Scientist: I want to learn what makes an antibody Fv better against a Gcp-like domain-containing protein from Candidatus Levybacteria. Here are the two sequences; the target's may be just one domain of the protein.

Target: MVRLTIDTTDSAQVMVGLCIDEKEDKIVQDVERGNSQKVLLLIDTLLKQNRLHPTEIDEVEVNSGPGSFTGIKVGVSLANALGFALNVPVNGGISAKPKYE

Starting design, VH and VL: VH: EVQLQESGPSLVKPSQTLSLTCSVTGDEVSLAARSWIRKFPGNKLEYMGYIRKSGKTNYHPSLKSRISITRDTSKNQYYLQLNSVTTEDTATYYCASLTDIVWGAGTTVTVSS VL: DIVLTQSPATLSVTPGDSVSLSCRASQSAFLMLHWYQQKSHESPRLLIKYISERDSGIPSRFSGSGSGTDFTLSINSVETEDFGMYFCQQALSRLITFGGGTKLEIK

The predicted pose of the binder on its target:
Amino acid sequence: MVRLTIDTTDSAQVMVGLCIDEKEDKIVQDVERGNSQKVLLLIDTLLKQNRLHPTEIDEVEVNSGPGSFTGIKVGVSLANALGFALNVPVNGGISAKPKYE
Amino acid sequence: EVQLQESGPSLVKPSQTLSLTCSVTGDEVSLAARSWIRKFPGNKLEYMGYIRKSGKTNYHPSLKSRISITRDTSKNQYYLQLNSVTTEDTATYYCASLTDIVWGAGTTVTVSS
Amino acid sequence: DIVLTQSPATLSVTPGDSVSLSCRASQSAFLMLHWYQQKSHESPRLLIKYISERDSGIPSRFSGSGSGTDFTLSINSVETEDFGMYFCQQALSRLITFGGGTKLEIK
């Protein structure tokens, strides 16, 4: 079981996490200019540190908010794209919905 | 340094099973996803499938009925088995480490009577 | 399944020319599009990952761009070592696929 966690709700940082059969790893990075590509590169880094490819992800969890409006959109969009392409659940369902309030 | 080396027959008759071995050095075969890729004479690449670090497999849909990818940790090898080959299976076959983007040198297999 | 269509099939150029290679996806690859180079008798080499990020050690004359379904690999001032095949790859779906390739050859 490989679970990817994404939290972009904080305007000052991005967190990506990975849970592999109860073992957890994560990267937190200060955000200079957050976008989906930078978050994807962090995910790639985290997967490589654990010797996994993105296609080995079994589920995605994303923090839907509340928090930074722009940050939530980036994280939720990316999580939903990954869930669709890999055909895996996002927050236990088909997709995540942003929660601005 | 991870190295991958393909081995197996260079000629296989139609309707037979193509069996290839990838020998892994510098790494344990079960520590990363391991794949088979082939290049057809017209330079088209096909990602045939892979065995995940977990041991689960993913195969190209067009090959799903006749492909098998397995591994043996005691020999530090993984294998391709392709059943019921035709001349359309003539290609250069590569083993590759999916996560580390490492490819073997490739081995050319001709399917001919 | 995501089908990748590369064009042109063959591109003939003189060293020093700048070129663009096209890759079109049948549906959004959502940032997970990569470019590989394969020279004669060599294994494929990753050039660009995630549309526009050069892999370690790749010369700056290579760049990638695009979004959605349309992607481009650009080579500024082609060098003699650049001739060979170029493939786009999507790696997002569990079915990993390549484009048909573009052959870059000397005019």

How does the starting design sit?

Colleague: Residues are numbered sequentially along each chain. In the model, both chains meet a stretch of the target running from about Ser36 to Asp58, and VL also reaches the helix around Ala81 and Ala85. VH Asp27 and Asp100 form salt bridges with target Arg51, while VH Arg52 pairs with target Asp58 and lies against Glu56. VH Leu98 rests on target His53. On the VL side, Phe30 meets target Ala81, Leu31 meets Leu40, Tyr50 hydrogen-bonds to Asp44, and Arg94 hydrogen-bonds to the backbone of Thr55 and Ile57 and pairs with Asp58. Everything here, poses and outcomes alike, is computed from modelled complexes; nothing has been measured, and whether any version really binds is unknown.

Scientist: First round, then: VH Ser54→Asp, in CDR-H2. Ser54 only grazes target Glu56. True or false: relative to the incumbent, this substitution would favor binding.

Colleague: False; binding is predicted to be about unchanged, so the starting design remains the incumbent. Asp54 comes near target Asp58, and two negative charges should repel. Any such cost is probably small at this edge of the interface.

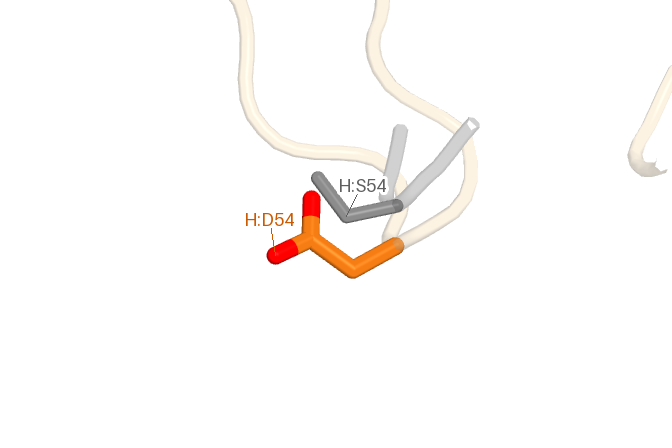
Close-up of VH Ser54→Asp, with the old side chain in gray and the new one in orange; target residues would be blue, but none is close enough to be drawn. Each close-up shows one of several predicted models, with close polar atoms joined by dashes; the text counts only contacts that most of the models share.

Scientist: Next, a pair in VH: Leu31→Ile in CDR-H1 and Arg52→Ile in CDR-H2. Leu31 lightly touches target Arg51; Arg52 lies against Glu56 and pairs with Asp58. Would swapping the incumbent for this variant improve our hit?

Colleague: No, a predicted setback, and the incumbent stays. Ile31 sits more fully against Arg51, and Ile52 still touches Glu56 but cannot pair with Asp58. The likely reason is the loss of a positive charge beside two target acids, though the round doesn't separate the two substitutions.

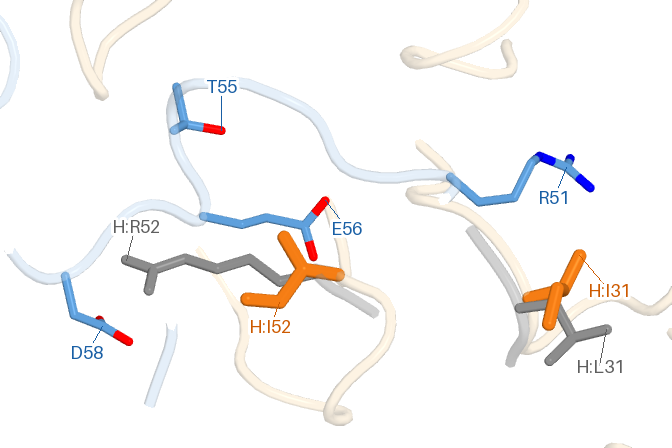
Close-up of VH Arg52→Ile and Leu31→Ile, with target Arg51, Thr55, Glu56 and Asp58.

Scientist: Now CDR-H3: VH Leu98→Thr with Thr99→Gln. Leu98 covers target His53. Thr99 touches Lys48, Arg51 and Leu52, and its side chain hydrogen-bonds to the backbone of His53. Is binding impaired?

Colleague: Yes, impaired, by prediction; the incumbent is kept. Thr98 still meets His53, and Gln99 hydrogen-bonds to the backbone of Leu52 but no longer touches Lys48 or Arg51. Two larger or less polar surfaces have perhaps been traded for poorer ones, but which substitution matters is unresolved.

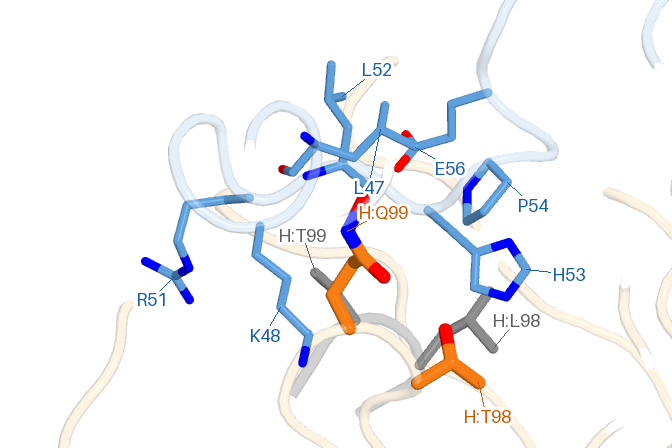
Close-up of VH Thr99→Gln and Leu98→Thr, with target residues including Lys48, Arg51, Leu52 and His53.

Scientist: Over to VL: Met32→Gly in CDR-L1 and Tyr50→Ser in CDR-L2. Met32 makes slight contact with target Leu40, Pro54 and Leu82. Tyr50 lies on Leu40, Leu41 and Asp44, hydrogen-bonds to Asp44, and bonds to Gln37 through its own backbone. Does this make a better or a worse binder?

Colleague: Neither; the prediction is comparable, and the incumbent stands. Both new residues lose steady contact with the target. Neighbors may compensate: VL Glu53 now forms a salt bridge with target Lys48, and VL Phe30 reaches Leu82.

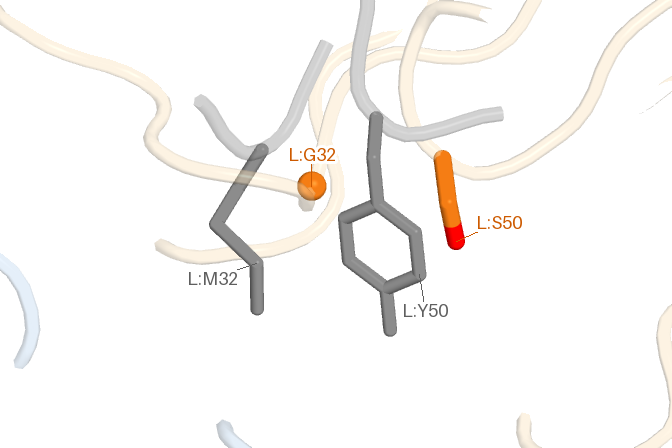
Close-up of VL Tyr50→Ser and Met32→Gly, with the old binder laid onto the new pose; no target residue is close enough to be drawn.

Scientist: Back to CDR-H3, with VH Asp100→Gln. Asp100 has that salt bridge with target Arg51. Does the variant lose affinity?

Colleague: No, predicted affinity is preserved, with no change of incumbent. Gln100 only brushes Arg51, so the salt bridge is gone. VH Asp27 still offers Arg51 a negative partner, which may be why the loss costs little.

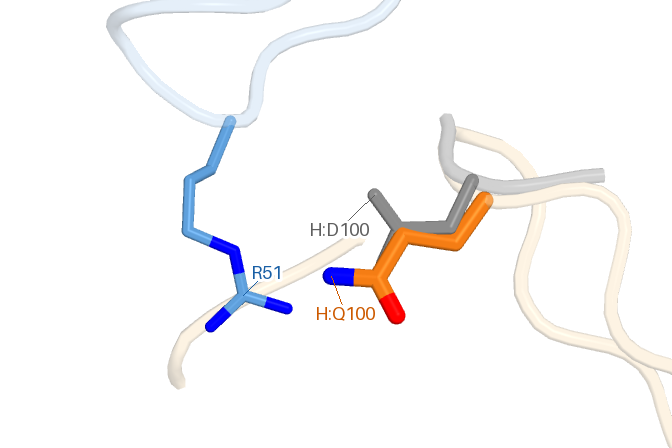
Close-up of VH Asp100→Gln, with target Arg51.

Scientist: Consider VH Leu98→Met together with VL Leu92→Ile in CDR-L3. Leu98 rests on target His53, and VL Leu92 on Ala85. True or false: this pair would favor binding relative to the incumbent.

Colleague: True, by prediction, and this variant becomes the incumbent. Yet Met98 still covers His53 and Ile92 still covers Ala85, while VH Thr99 loses its contact with Leu52. The contacts don't explain the gain, and credit can't be divided between the two.

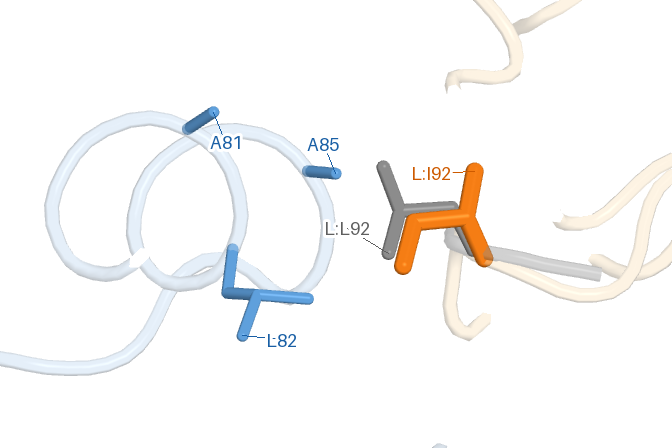
Close-up of VL Leu92→Ile, with target Ala81, Leu82 and Ala85.

Scientist: From that new incumbent, VL Tyr50→Gly and Ser93→Thr. Tyr50 touches and hydrogen-bonds to target Asp44; Ser93 lightly meets Thr55 and Ala85. Would the swap improve our hit?

Colleague: No, it's predicted to be a lateral change, so the incumbent stays. Gly50 has no steady target contact, while Thr93 sits more firmly on Ala85. That small added contact may offset the loss, or Tyr50 may simply contribute little.

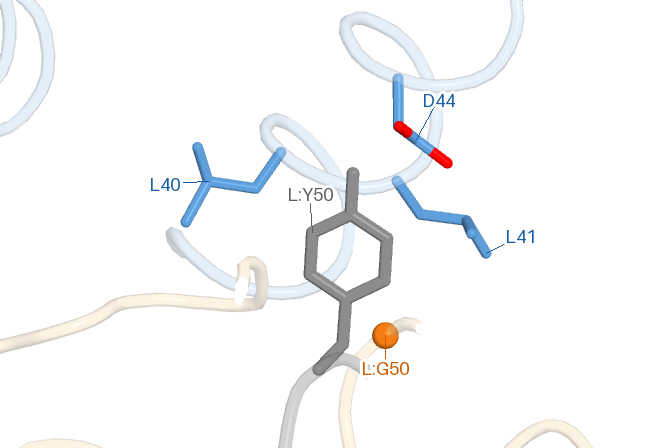
Close-up of VL Tyr50→Gly, with target Leu40, Leu41 and Asp44.

Scientist: What about VH Lys53→Arg plus VL Ser93→Lys? The side chain of Lys53 hydrogen-bonds to the backbone of target Asn50 and lies on Leu52, and its backbone bonds to Glu56. Ser93 has those same light contacts. Is binding impaired?

Colleague: Yes, it's predicted to be impaired, and the incumbent is retained. Arg53 reproduces every contact of Lys53. Lys93 lightly touches Phe84 and Ala85, so a charge placed beside nonpolar residues is a plausible culprit, but the round doesn't isolate it.

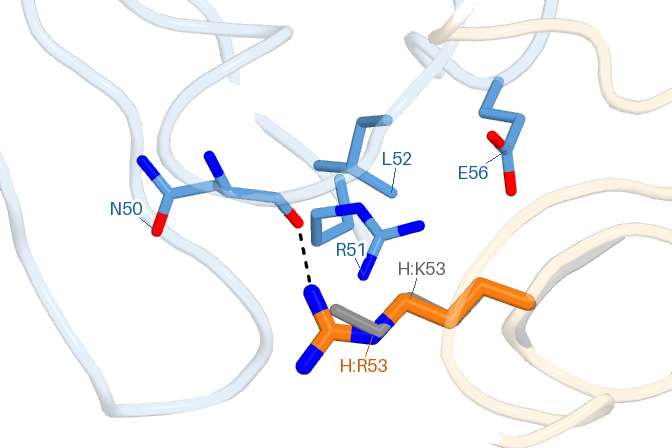
Close-up of VH Lys53→Arg, with target Asn50, Arg51, Leu52 and Glu56.

Scientist: Then VH Thr99→Val with VL Phe30→Leu. In the incumbent, Thr99 touches target Lys48 and Arg51, and Phe30 touches Ala81. A better binder or a worse one?

Colleague: A better one, by prediction, and it takes over as the incumbent. Val99 touches Leu52 and His53 as well as Lys48 and Arg51, and Leu30 reaches Leu82 as well as Ala81. More nonpolar contact at both sites is the likely reason, though the shares are unknown.

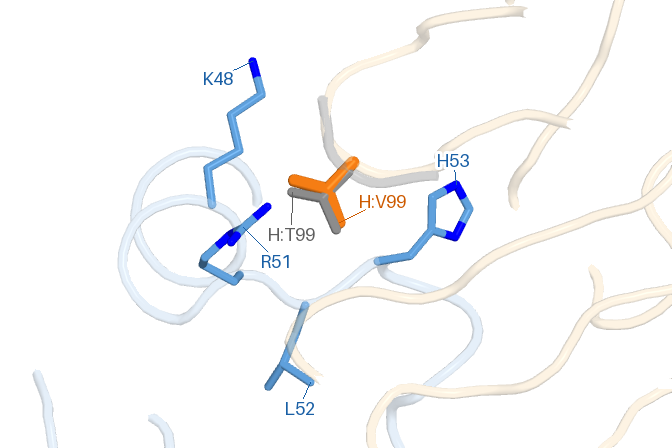
Close-up of VH Thr99→Val, with target Lys48, Arg51, Leu52 and His53.

Scientist: Building on that, VH Val99→Ile and VL Arg94→Ile. Val99 has the contacts you just listed. Arg94 hydrogen-bonds to the backbone of target Thr55 and Ile57 and pairs with Asp58. Does this variant lose affinity?

Colleague: Yes, and the predicted loss is large; the incumbent stays. Ile99 keeps all of Val99's contacts, whereas Ile94 only skims Thr55, Ala85 and Leu86. Losing Arg94's polar bonds is the likelier cause, though the two substitutions came together.

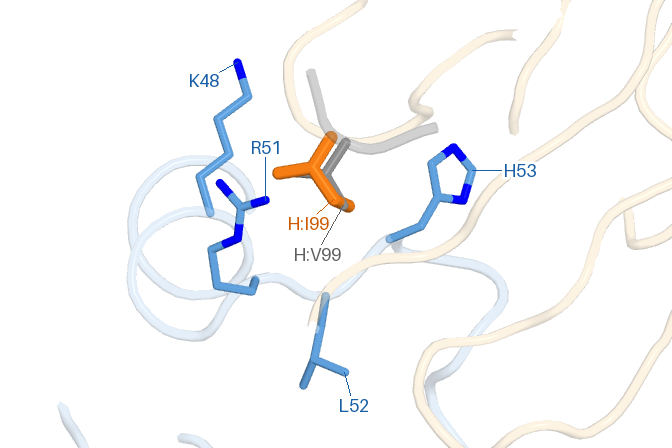
Close-up of VH Val99→Ile, with target Lys48, Arg51, Leu52 and His53.

Scientist: Position 32 of VL again, now Met32→Tyr on its own. Met32 lies against target Pro54. True or false: it would favor binding.

Colleague: True; binding is predicted to improve, and this becomes the incumbent. Tyr32 keeps Pro54 and adds both contact and a hydrogen bond with Asp44. An aromatic ring with a polar hydroxyl probably suits this mixed spot, and here the substitution stands alone.

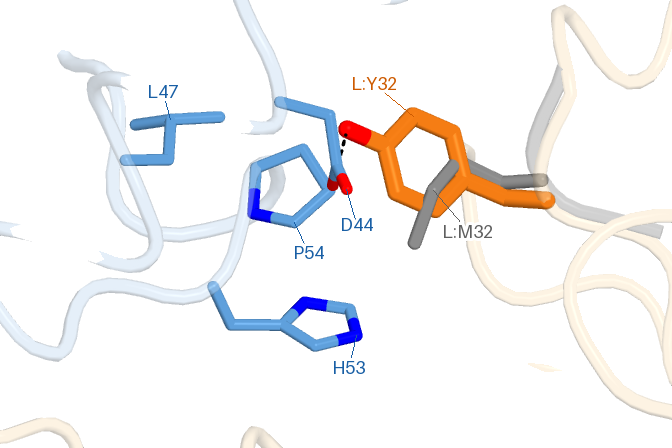
Close-up of VL Met32→Tyr, with target Asp44, Leu47, His53 and Pro54.

Scientist: Next door, VL Leu31→Glu, with Ala91→His in CDR-L3. Leu31 covers target Leu40, Leu41 and Asp44; Ala91 slightly touches His53, Pro54 and Thr55. Would this swap improve our hit?

Colleague: No, a setback by prediction, and the incumbent holds. Glu31 gains a hydrogen bond to Gln37 but loses Leu41 and Asp44, while His91 sits on His53. A charged side chain probably suits the leucines poorly, but His91 could also be to blame.

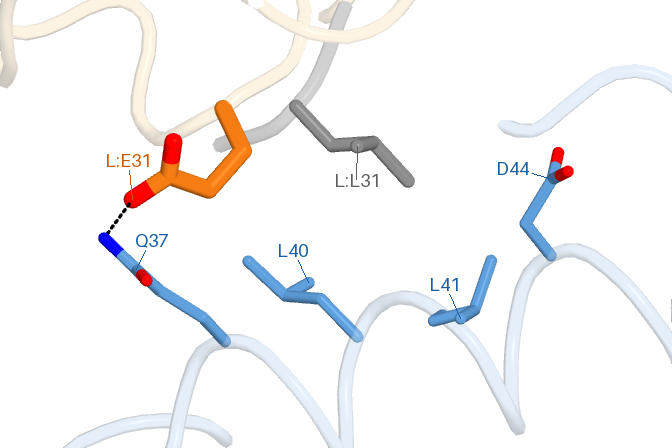
Close-up of VL Leu31→Glu, with target Gln37, Leu40, Leu41 and Asp44.

Scientist: VH Glu28→Ser, in CDR-H1. Glu28 has no steady contact with the target. Is binding impaired?

Colleague: No, it's predicted to be preserved, and the incumbent is unchanged. Ser28 makes no steady contact either, so there is little here to win or lose.

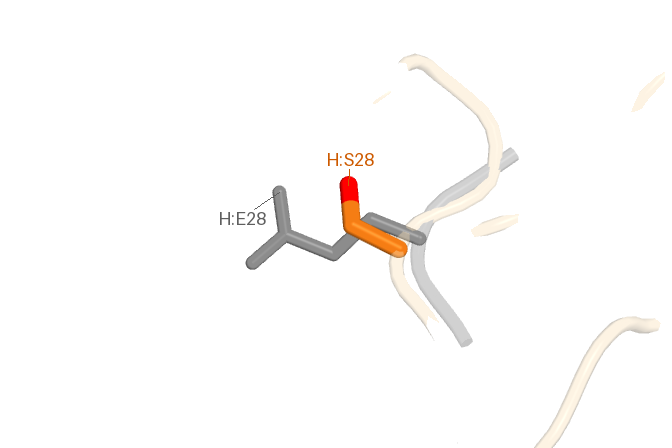
Close-up of VH Glu28→Ser; no target residue is close enough to be drawn.

Scientist: Still in CDR-H1, VH Leu31→Ser by itself. Leu31 lightly touches target Arg51. Better or worse?

Colleague: Neither; it's predicted to stay comparable, and the incumbent remains. Ser31 hydrogen-bonds to Arg51, while VL Arg94 drops its contact with Leu86. The polar gain may be offset by the smaller side chain.

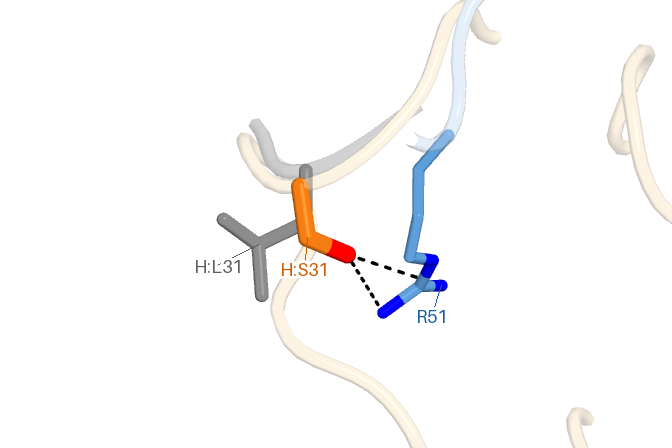
Close-up of VH Leu31→Ser, with target Arg51.

Scientist: VH Met98→Thr, alone this time. Met98 covers target His53. Does the variant lose affinity?

Colleague: Yes, affinity is predicted to fall, so Met98 stays in the incumbent. Thr98 still touches His53, but it is smaller and more polar, and probably covers the ring less well. This round isolates position 98, which the earlier threonine round did not.

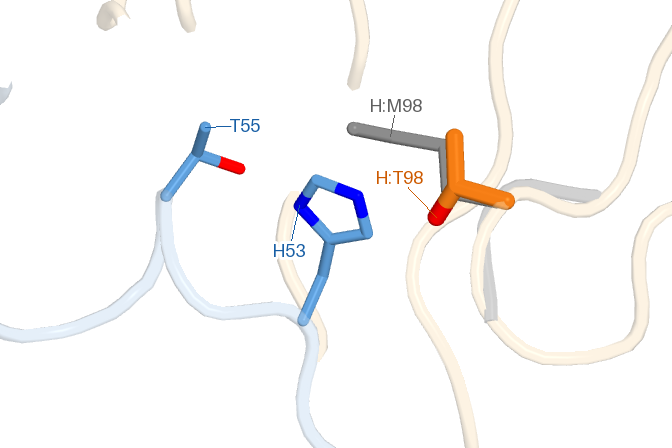
Close-up of VH Met98→Thr, with target His53 and Thr55.

Scientist: And VL Tyr32→Asn with Ile96→Leu? Tyr32 touches target Asp44 and Pro54 and hydrogen-bonds to Asp44; Ile96, in CDR-L3, just meets His53. True or false: the pair would favor binding.

Colleague: False; it's predicted to disfavor binding, and the incumbent stays. Asn32 only grazes Leu40, though Leu96 settles on His53. Losing the aromatic ring and its bond to Asp44 is the likely cost, with Leu96's part unresolved.

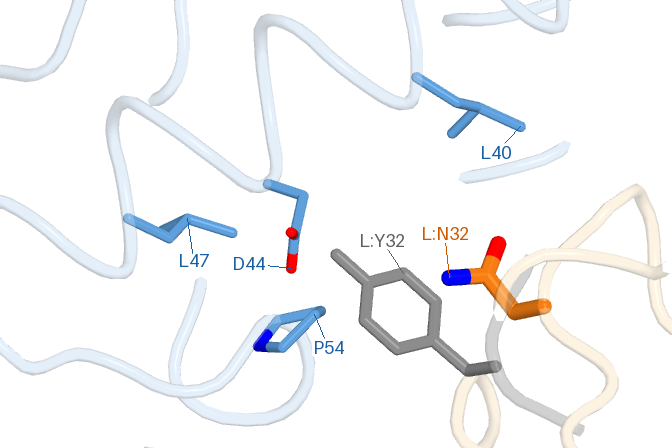
Close-up of VL Tyr32→Asn, with target Leu40, Asp44, Leu47 and Pro54.

Scientist: Back to VL position 94, with Arg94→Lys. In the incumbent, Arg94's side chain hydrogen-bonds to the backbone of target Thr55, Ile57 and Leu86, and it lies on Leu86. Would the swap improve our hit?

Colleague: No, it's a lateral change by prediction; the incumbent is kept. Lys94 still bonds to the backbone of Thr55 and Ile57 and touches Thr55 and Leu86. Another long, polar side chain seems able to do the same work.

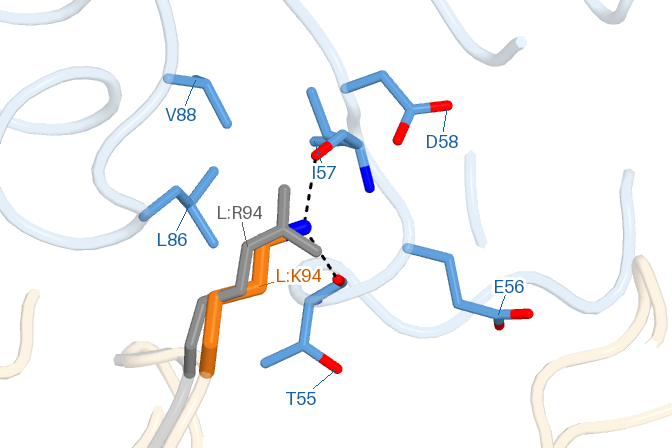
Close-up of VL Arg94→Lys, with target residues including Thr55, Ile57, Asp58 and Leu86.

Scientist: Now VH Arg52→Lys with VL Arg94→Gln. Arg52 lies on target Glu56 and pairs with Asp58; Arg94 is as you just heard. Is binding impaired?

Colleague: No, it's predicted to be preserved, and the incumbent stands. Lys52 keeps Glu56 without the salt bridge to Asp58, and Gln94 still bonds to the backbone of Thr55 and Leu86. Lysine retains the positive charge and glutamine the polarity, which may be enough.

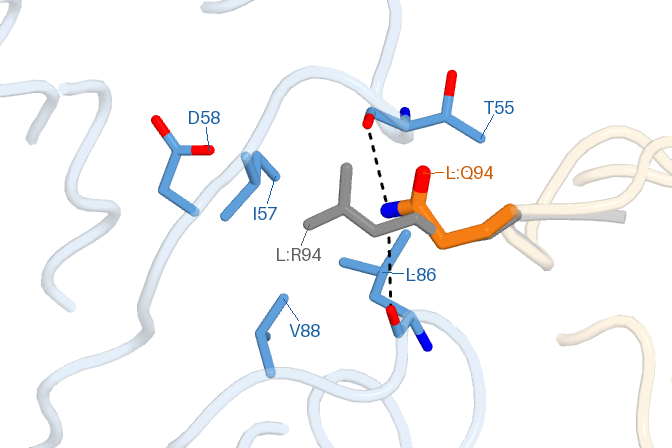
Close-up of VL Arg94→Gln, with target residues including Thr55, Ile57, Asp58 and Leu86.

Scientist: Which design comes out on top overall?

Colleague: The one from the VL Met32→Tyr round. It carries VH Leu98→Met and Thr99→Val, and VL Phe30→Leu, Met32→Tyr and Leu92→Ile. It is predicted to be far better than the start.

Best design, VH and VL: VH: EVQLQESGPSLVKPSQTLSLTCSVTGDEVSLAARSWIRKFPGNKLEYMGYIRKSGKTNYHPSLKSRISITRDTSKNQYYLQLNSVTTEDTATYYCASMVDIVWGAGTTVTVSS VL: DIVLTQSPATLSVTPGDSVSLSCRASQSALLYLHWYQQKSHESPRLLIKYISERDSGIPSRFSGSGSGTDFTLSINSVETEDFGMYFCQQAISRLITFGGGTKLEIK

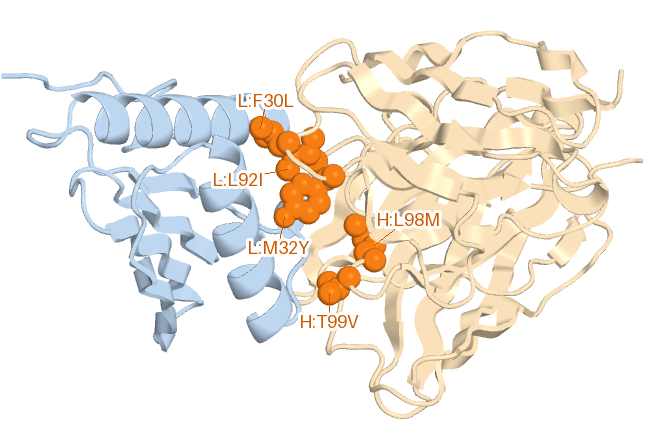
The whole final complex, target in pale blue and binder in pale orange, with the side chains that differ from the start as orange spheres.

Scientist: So what does this target want from a binder?

Colleague: The predictions favor nonpolar side chains in the middle of CDR-H3. At VH 98, a large one over target His53 is favored, with methionine clearly ahead of threonine. At VH 99, valine is in the best design, but every substitution there came with another.

VL 32 favors tyrosine, which meets Asp44 and Pro54. VL 30 and 31 appear to suit leucine near Leu40, Leu41, Ala81 and Leu82, and VL 92 accepts isoleucine; the evidence for all three comes from paired substitutions.

Scientist: And the polar positions?

Colleague: VL 94 seems to need a side chain that can hydrogen-bond to the target's backbone around Thr55. Arginine, lysine and glutamine all look workable, while isoleucine coincided with the large loss. VH 52 probably wants a positive charge near Glu56 and Asp58, as lysine is tolerated there.

Other positions are forgiving. VH 28, 31 and 54 tolerate the single changes tried, VH Asp100 can lose its salt bridge, and VL Tyr50 looks dispensable in two paired rounds.

Scientist: What should be avoided?

Colleague: The predictions advise against shrinking VH 98 to threonine. More tentatively, they warn against an acid at VL 31, a lysine at VL 93, and nonpolar replacements at VH 52 or VL 94. A lost contact alone is a poor guide: several disappear here without any predicted cost.